The target is a GTP-binding protein from Acidaminococcus fermentans.

Target sequence: MTLTRVAVAHPLYLMRFLDLVTKSCFGRIPRAKGYLPCGNEWVRFDLVQDRWLISGFAPQEEARVTLIGTRLKEEAARSWFEGAEGAARSGL

Starting minibinder sequence: SDVEVTVSTMPESEDTKMVLISIKKDGETNYIGFKKYKDGSIEPLGNEDEEYVKLKGKDGKVELEIPKKIVEKLSPEELKELIKKV

A model of the two together, with the target as the first chain:
């Protein structure tokens, strides 16, 4: 499953999202990867099992968040980015 | 070149918080994530294939676990300053 047109206001929110992924909040997701806007910068991430990393990334034309697994809850994942902790949140 | 370190935190539960360290050096930004428990213990978050270096404070307790790739980019003085900020 791939989400596009997503962003986070701060890398701490991406870390929160990845933690929720490891807790199976969006399905069973042993692998996730992507890149997205993070405030005024871009970041990339990679998640394997219960571990992940985040690093700076060059600007891209379109954000991509790819979740690889079973029983994926696409609307729950998309809604997280649209909620108070995702792209709509500002002023950390 | 100068190193810029930022520490950000977010409550996770009554007994834990999520901690994010941002390290910017030579135009490259790296992030270190971990959970910190009420008793002061830490649980590093990262790629399972990563090798970590344990950094200890003056009392010999492990204060931080950092990916080896990031440690190799920092001088001994920069590592010392990083520990002080966490």
């Amino acid at each position: 499953m791939t989400l596009t047109r997503v962003a986070v206001a701060h890398p701490l929110y991406l870390m929160r999202f990845l933690d929720l992924v490891t807790k199976s909040c969006f399905g069973r997701i042993p692998r996730a990867k992507g890149y997205l806007p993070c405030g005024n910068e871009w970041v990339r991430f990679d998640l394997v099992q219960d571990r992940w990393l985040i690093s700076g990334f060059a600007p891209q034309e379109e954000a991509r968040v790819t979740l690889i697994g079973t029983r994926l809850k696409e609307e729950a994942a998309r809604s997280w980015f649209e909620g108070a902790e995702g792209a709509a949140r500002s002023g950390l | 070149s100068d190193v810029e370190v930022t520490v950000s935190t977010m409550p996770e539960s009554e007994d834990t918080k999520m901690v994010l360290i941002s390290i910017k050096k030579d135009g490259e930004t790296n992030y270190i994530g971990f959970k910190k428990y009420k008793d002061g213990s830490i649980e590093p978050l990262g790629n399972e294939d990563e090798e970590y270096v344990k950094l200890k404070g003056k009392d010999g307790k492990v204060e931080l676990e950092i990916p080896k790739k990031i440690v190799e980019k920092l001088s001994p003085e920069e590592l010392k300053e990083l520990i002080k900020k966490v």

Nothing here has been assayed: all structures and all effects on binding are computed predictions.

## Variant 1: M18A

M18, on the binder's second strand, rests against M15 and D19 of a target helix. As far as binding the target goes, M18A is predicted to be detrimental. The variant cannot be placed reliably on the target, which suggests that the starting arrangement depends on the reach of the methionine.

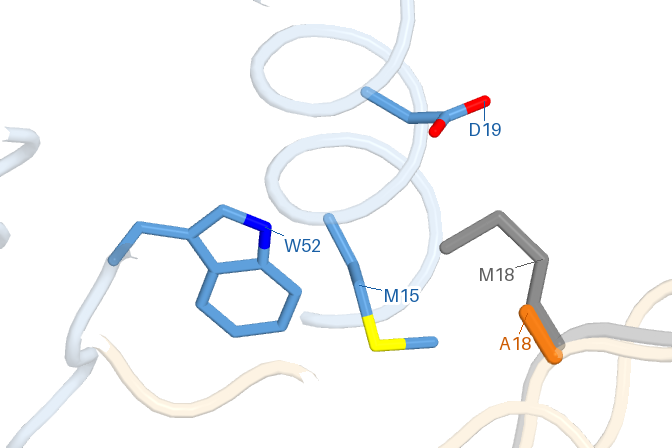
M18A with target M15, D19 and W52; in the close-ups, old side chains are gray, new ones orange and target residues blue. In every panel, a dashed line is a polar contact in that particular model; the text follows the consensus of the predictions, so the two can differ.

## Variant 2: M18V, N30W, G46L, E50W

Besides M18, these mutations replace N30, which grazes target I54, and the loop residues G46, which grazes target R51 and W52, and E50, which has no lasting contact. The prediction classes the mutant as strongly affinity-reducing. No dependable complex emerges. Shortening residue 18 and adding bulk elsewhere are both possible causes.

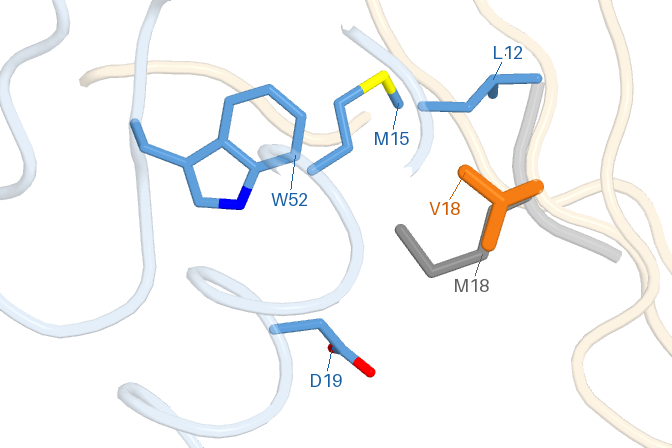
M18V with target L12, M15, D19 and W52.

## Variant 3: E50K

This mutation reverses the charge of binder E50, in a loop and without a stable partner on the target. The binder bearing E50K is expected to stick about as well as the baseline. Lysine finds no partner either, which probably explains the indifference, and the starting design is retained.

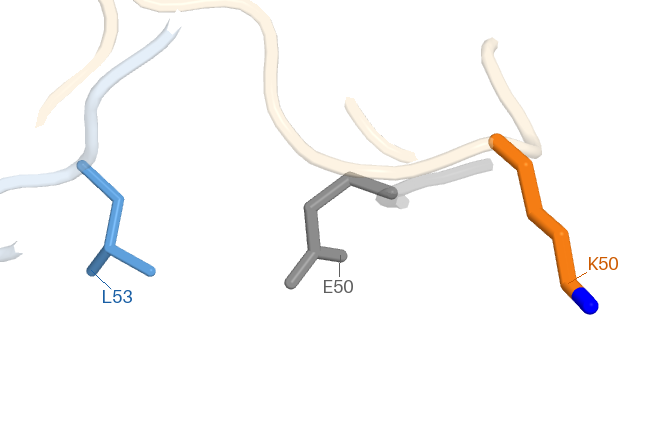
E50K with target L53.

## Variant 4: S8Y, S22R, Y31F, G33N

Binder S8 brushes target H10 and L12, while S22 has no regular contact. On the third strand, Y31 lies against target P11, V43, I54 and S55 and pairs backbones with I54, and G33 skims target M15 and W52. Carrying these mutations, the binder is predicted to bind better, and it becomes the baseline.

The binder settles into a shifted position. Y8 covers target P11, L12 and M15, and R22 forms a salt bridge with target E41. F31 lies on target V43, S55 and G56, while N33 meets target L53 and hydrogen-bonds to the I54 backbone. Binder M10 exchanges target L12 and Y13 for M15, D19 and W52, and M18 leaves target M15. Added nonpolar burial and polar pairing plausibly contribute, though no single mutation can be credited.

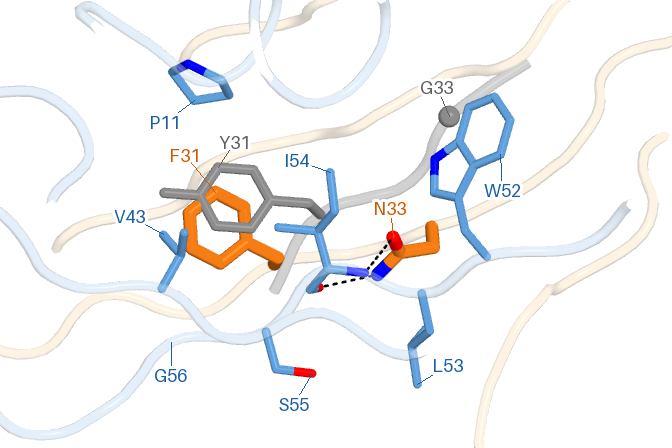
Y31F and G33N with target P11, V43 and W52 through G56.

## Variant 5: M10E, R22Y

Binder M10, on the first strand, contacts target M15, R16, D19 and W52, and R22 pairs with target E41. For binding, the combination is predicted to be highly detrimental. The model finds no convincing placement. A carboxylate near target D19 may be repelled, and tyrosine cannot supply the charge that complemented E41.

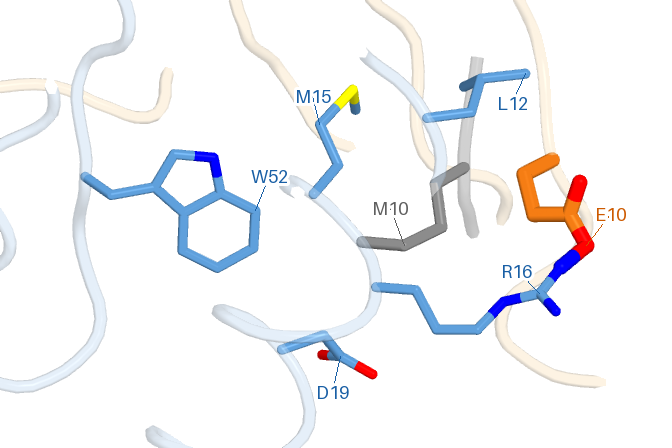
M10E with target L12, M15, R16, D19 and W52.

## Variant 6: Y8S, F31Y, N33G

These reversions remove binder Y8 from the target helix, and F31 and N33 from the target strand spanning L53 to G56. The mutant's computed classification is affinity-reducing.

The binder shifts again, returning M10 to target L12 and Y13. S8 hydrogen-bonds to target H10 and touches L12, Y31 regains its original contacts and bonds to target E41, and G33 only grazes target M15. Since R22 remains, the arginine alone evidently does not account for the earlier gain.

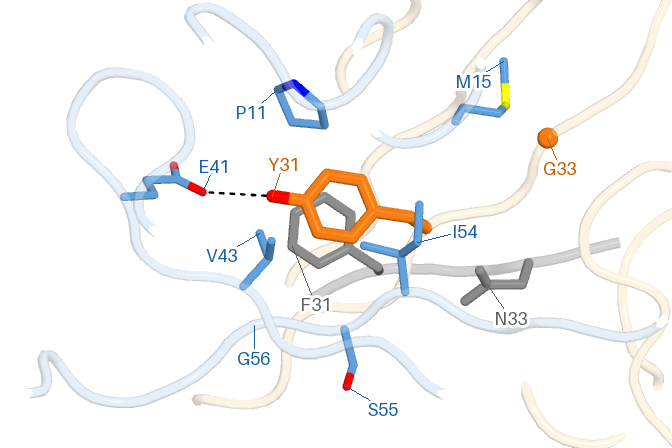
F31Y and N33G with target P11, M15, E41, V43 and I54 through G56.

## Variant 7: P11A, E12M, M18L, L20A

Binder P11 has no persistent contact, and E12 brushes target D50. M18 now rests on target W52, and L20 on target P11, M15 and I54. The binder bearing these mutations is modelled as sticking less well than the baseline.

Binder A11 and M12 make little or no contact, and L18 keeps target W52. A20 retains only target M15, while M10 loses W52. Thinner nonpolar packing is a reasonable explanation, though the mutations are not separated.

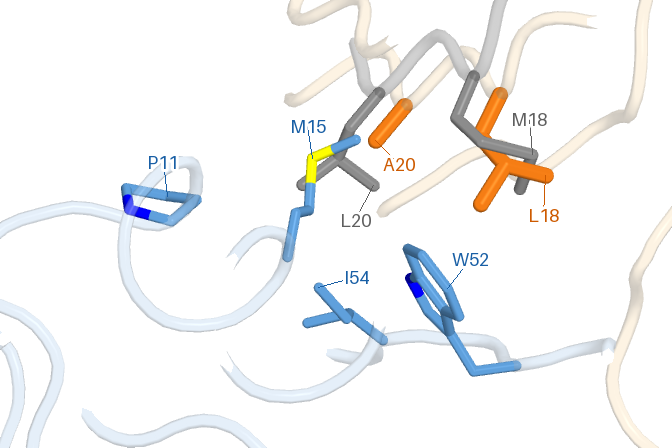
L20A and M18L with target P11, M15, W52 and I54.

## Variant 8: L20V, L45Q

Binder L20 sits against target P11, M15 and I54, whereas the loop residue L45 only skims target R51, W52 and L53. Carrying L20V and L45Q, the binder is expected to bind better, and both mutations enter the baseline.

V20 lies between target M15 and W52, although binder M10 loses the latter, and Q45 hydrogen-bonds to the W52 backbone. Valine is well suited to a strand, and an amide may serve this exposed edge better than a scarcely buried leucine. Either could underlie the gain.

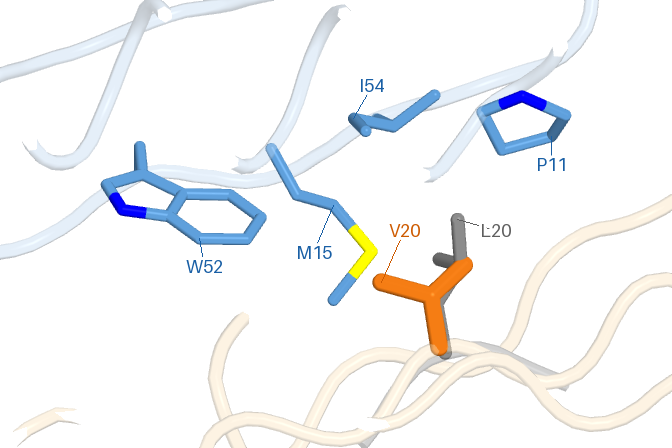
L20V with target P11, M15, W52 and I54.

## Variant 9: Y8V, N33W

Binder Y8 covers target P11 and M15, while N33 contacts target L53 and I54 and bonds to the I54 backbone. Where binding is concerned, the pair is predicted to be severely detrimental. The complex is too uncertain to interpret. Valine offers less surface than tyrosine, and tryptophan may not fit where the small amide did.

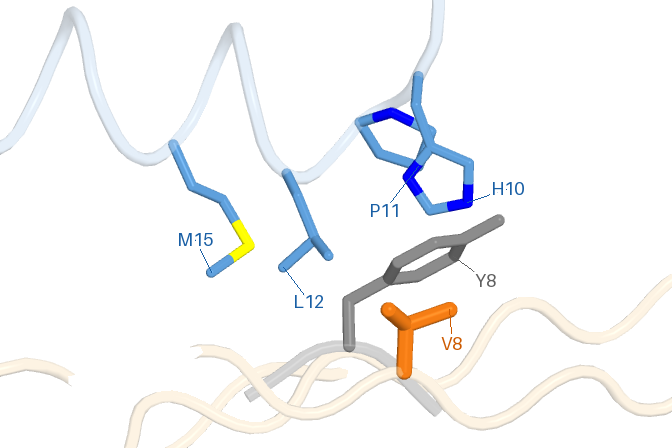
Y8V with target H10, P11, L12 and M15.

## Variant 10: M10Y, R22L

Binder M10 lies along target M15, R16 and D19, and R22 is paired with target E41. By prediction, this mutant falls in the affinity-reducing class.

Y10 keeps the methionine's contacts and adds a hydrogen bond to target D19. L22 touches target P11 but gives up the salt bridge, and binder E12 approaches the like-charged target D19. These electrostatic costs may outweigh the new contacts.

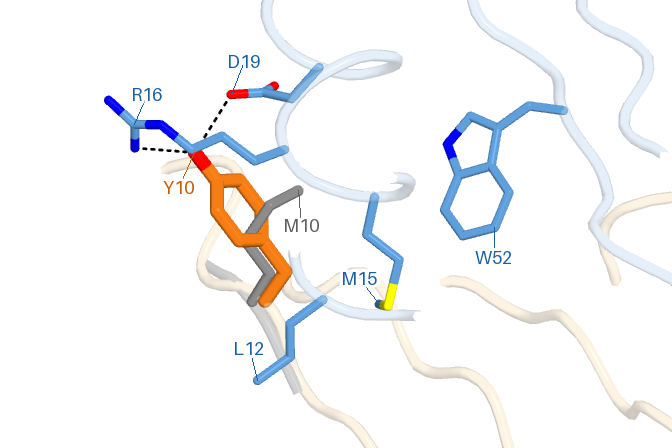
M10Y with target L12, M15, R16, D19 and W52.

## Variant 11: T9L, V20N, N33Q, G46D

Binder T9 grazes target L12 and M15, and G46 grazes target L53. V20 contacts target M15 and W52, and N33 bonds to the target's I54 backbone. The binder bearing this set is predicted to stick far less well than the baseline. No reliable arrangement is found. A polar residue 20 on a nonpolar patch and an overlong amide at 33 are both suspects.

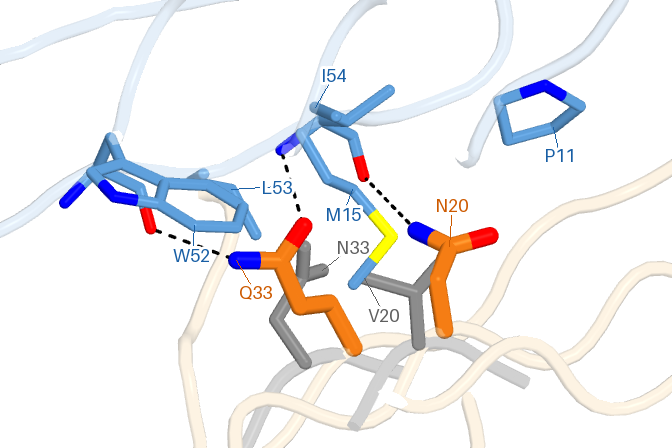
N33Q and V20N with target P11, M15, W52, L53 and I54.

## Variant 12: M18L, R22K

These conservative mutations replace binder M18, on target W52, and R22, the partner of target E41. Carrying them, the binder is computed to bind worse than the baseline.

Binder L18 preserves the W52 contact, but K22 hardly reaches target E41, which pairs with binder K24 instead. Arginine's longer, forked side chain may suit this bridge better, although a cost from the leucine cannot be excluded.

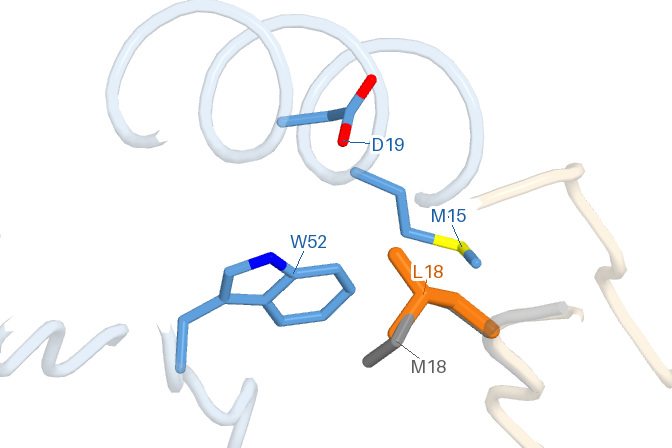
M18L with target M15, D19 and W52.

## Variant 13: T9P

T9 lies between Y8 and M10 on the binder's first strand and only brushes target L12 and M15. In terms of binding, T9P is predicted to be detrimental.

The proline makes no lasting contact. Binder Y8 loses target P11 and M10 loses M15 and R16, while binder E4 and T6 meet target H10. Proline restricts the backbone and lacks an amide hydrogen, so it probably distorts the strand that presents its neighbours.

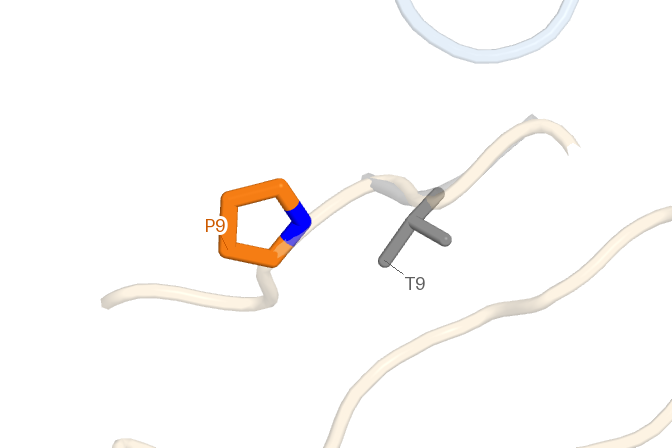
T9P, with the old binder laid onto the new pose and no target residue near enough to draw.

## Variant 14: M18A, K69E, I83A

Binder M18 rests on target W52, while K69 and I83, in the binder's helices, have no steady contact with the target. The mutant is classified as affinity-enhancing in the prediction and becomes the baseline.

A18 still touches target W52, the helix positions remain uninvolved, and binder E12 moves near target D19. These contacts do not explain the gain. M18A was unfavorable in the starting design, so the altered interface may have made the long side chain dispensable, or the helix mutations may compensate.

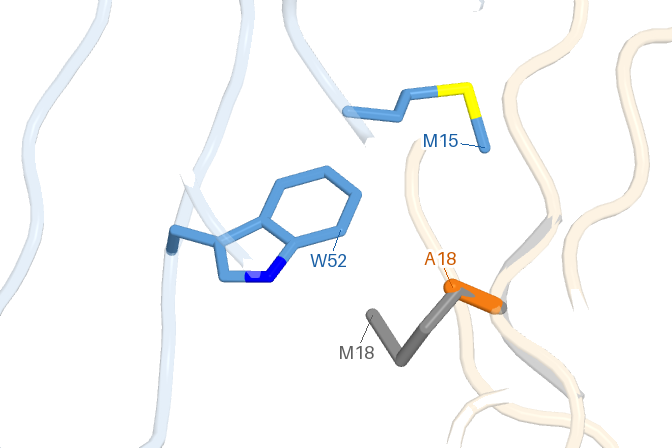
M18A with target M15 and W52.

## Variant 15: Y8M, T9N, E12F, F31W

Binder Y8 covers target H10, P11 and M15, and T9 grazes target L12. Binder E12 lies near target D19 and makes a backbone hydrogen bond to K23, while F31 spans target P11, V43 and I54 through G56. The binder bearing these mutations is expected to stick more weakly than the baseline.

M8 exchanges target M15 for L12, N9 remains marginal, and W31 keeps the phenylalanine's partners. F12 spreads over target L18, D19, T22, D50 and W52, but binder T29 loses its hydrogen bond to target E41. The broader contact apparently fails to offset losses elsewhere.

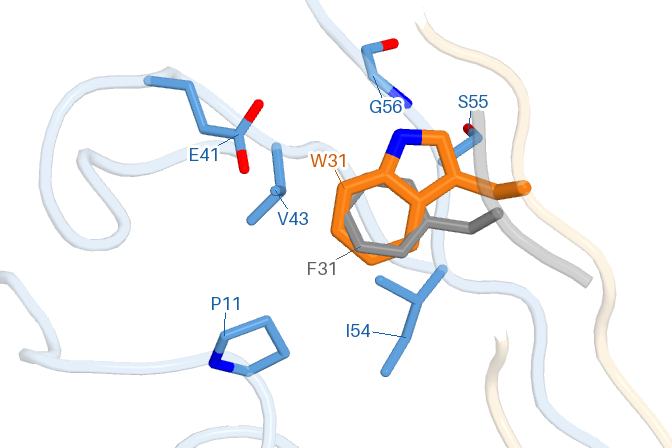
F31W with target P11, E41, V43 and I54 through G56.

## Variant 16: E12L, V19T, Q45N

Binder E12 sits by target D19 and K23, V19 grazes target M15, and Q45 bonds to the target's W52 backbone. Carrying these mutations, the binder is predicted to bind worse.

Binder L12 rests on target D19 and keeps the backbone bond to K23, while T19 and N45 reproduce their predecessors' contacts. Y8 trades target H10 for L12. The contacts offer no clear explanation, particularly as a like-charge pairing has been removed.

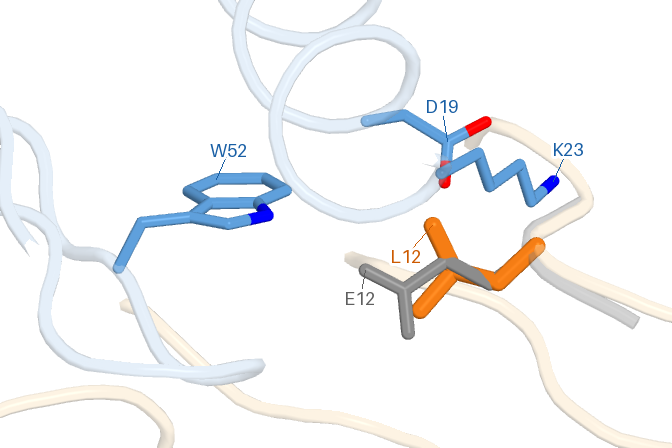
E12L with target D19, K23 and W52.

## Variant 17: M10L

Binder M10 now lies across L12, M15, R16 and D19 of the target helix. As far as binding goes, M10L is predicted to be beneficial, and it joins the baseline.

Leucine keeps the same partners, although hydrogen bonds from binder P44 to target R51 and from Q45 to target W52 are lost. The mutation stands alone, so the gain belongs to it. Leucine may fill the same surface while giving up less flexibility than methionine.

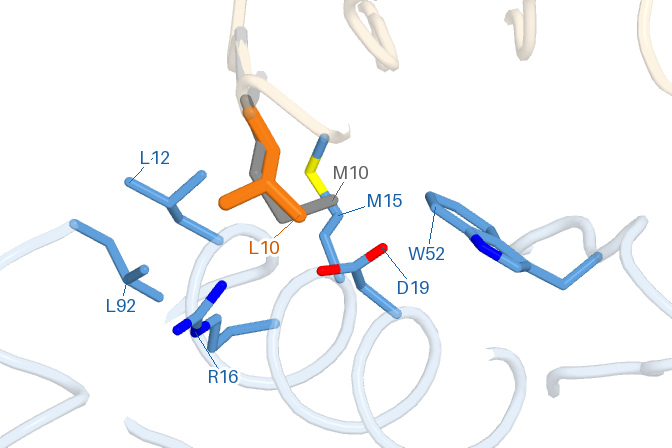
M10L with target L12, M15, R16, D19, W52 and L92.

## Variant 18: L10I, R22L, F31M, K35Q

Binder L10 rests on the target helix, R22 pairs with target E41, F31 covers target V43 and I54 through G56, and K35 brushes target D50. The computed classification is strongly affinity-reducing. No trustworthy complex is obtained. Altering the branching at 10, the charge at 22 and the ring at 31 together may remove too much support.

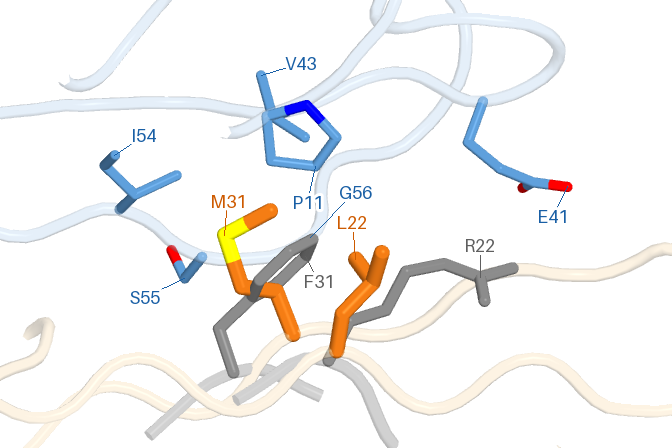
F31M and R22L with target P11, E41, V43 and I54 through G56.

## The resulting design

Variant 17 is the best overall, with a confidently modelled interface and far better predicted binding than the start. It carries S8Y, M10L, M18A, L20V, S22R, Y31F, G33N, L45Q, K69E and I83A.

Final sequence: SDVEVTVYTLPESEDTKAVVIRIKKDGETNFINFKKYKDGSIEPQGNEDEEYVKLKGKDGKVELEIPKEIVEKLSPEELKELAKKV

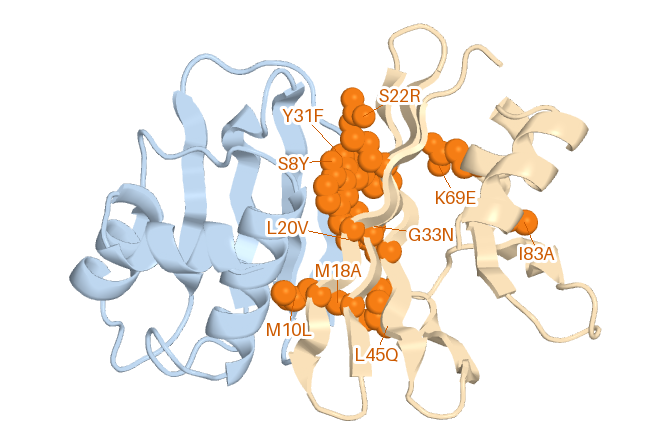
The final complex, with the target pale blue, the binder pale orange and side chains that differ from the start as orange spheres.

The predictions favor a binder sheet that covers the target's helix and neighbouring strands with well-fitted nonpolar side chains. These are tyrosine at 8 over target H10, P11, L12 and M15, leucine at 10 along the helix, valine at 20 against M15 and W52, and phenylalanine at 31 over V43 and I54 through G56. Alanine suffices at 18, but only in the later background.

Polar groups complete the interface: arginine at 22 and threonine at 29 engage target E41, asparagine at 33 bonds to the I54 backbone, and binder E43 and Q45 meet target R51. Most of these preferences rest on combined mutations or modelled contacts, and only leucine at 10 is an isolated gain.

The predictions disfavor proline at binder position 9 and, less certainly, an acid at 10, a polar residue at 20, loss of arginine at 22 and larger side chains at 33. No variant with a hydrophobic replacement for binder E12 improves, despite that residue's proximity to target D19, so neither added contact nor the removal of an apparent charge conflict guarantees better predicted binding.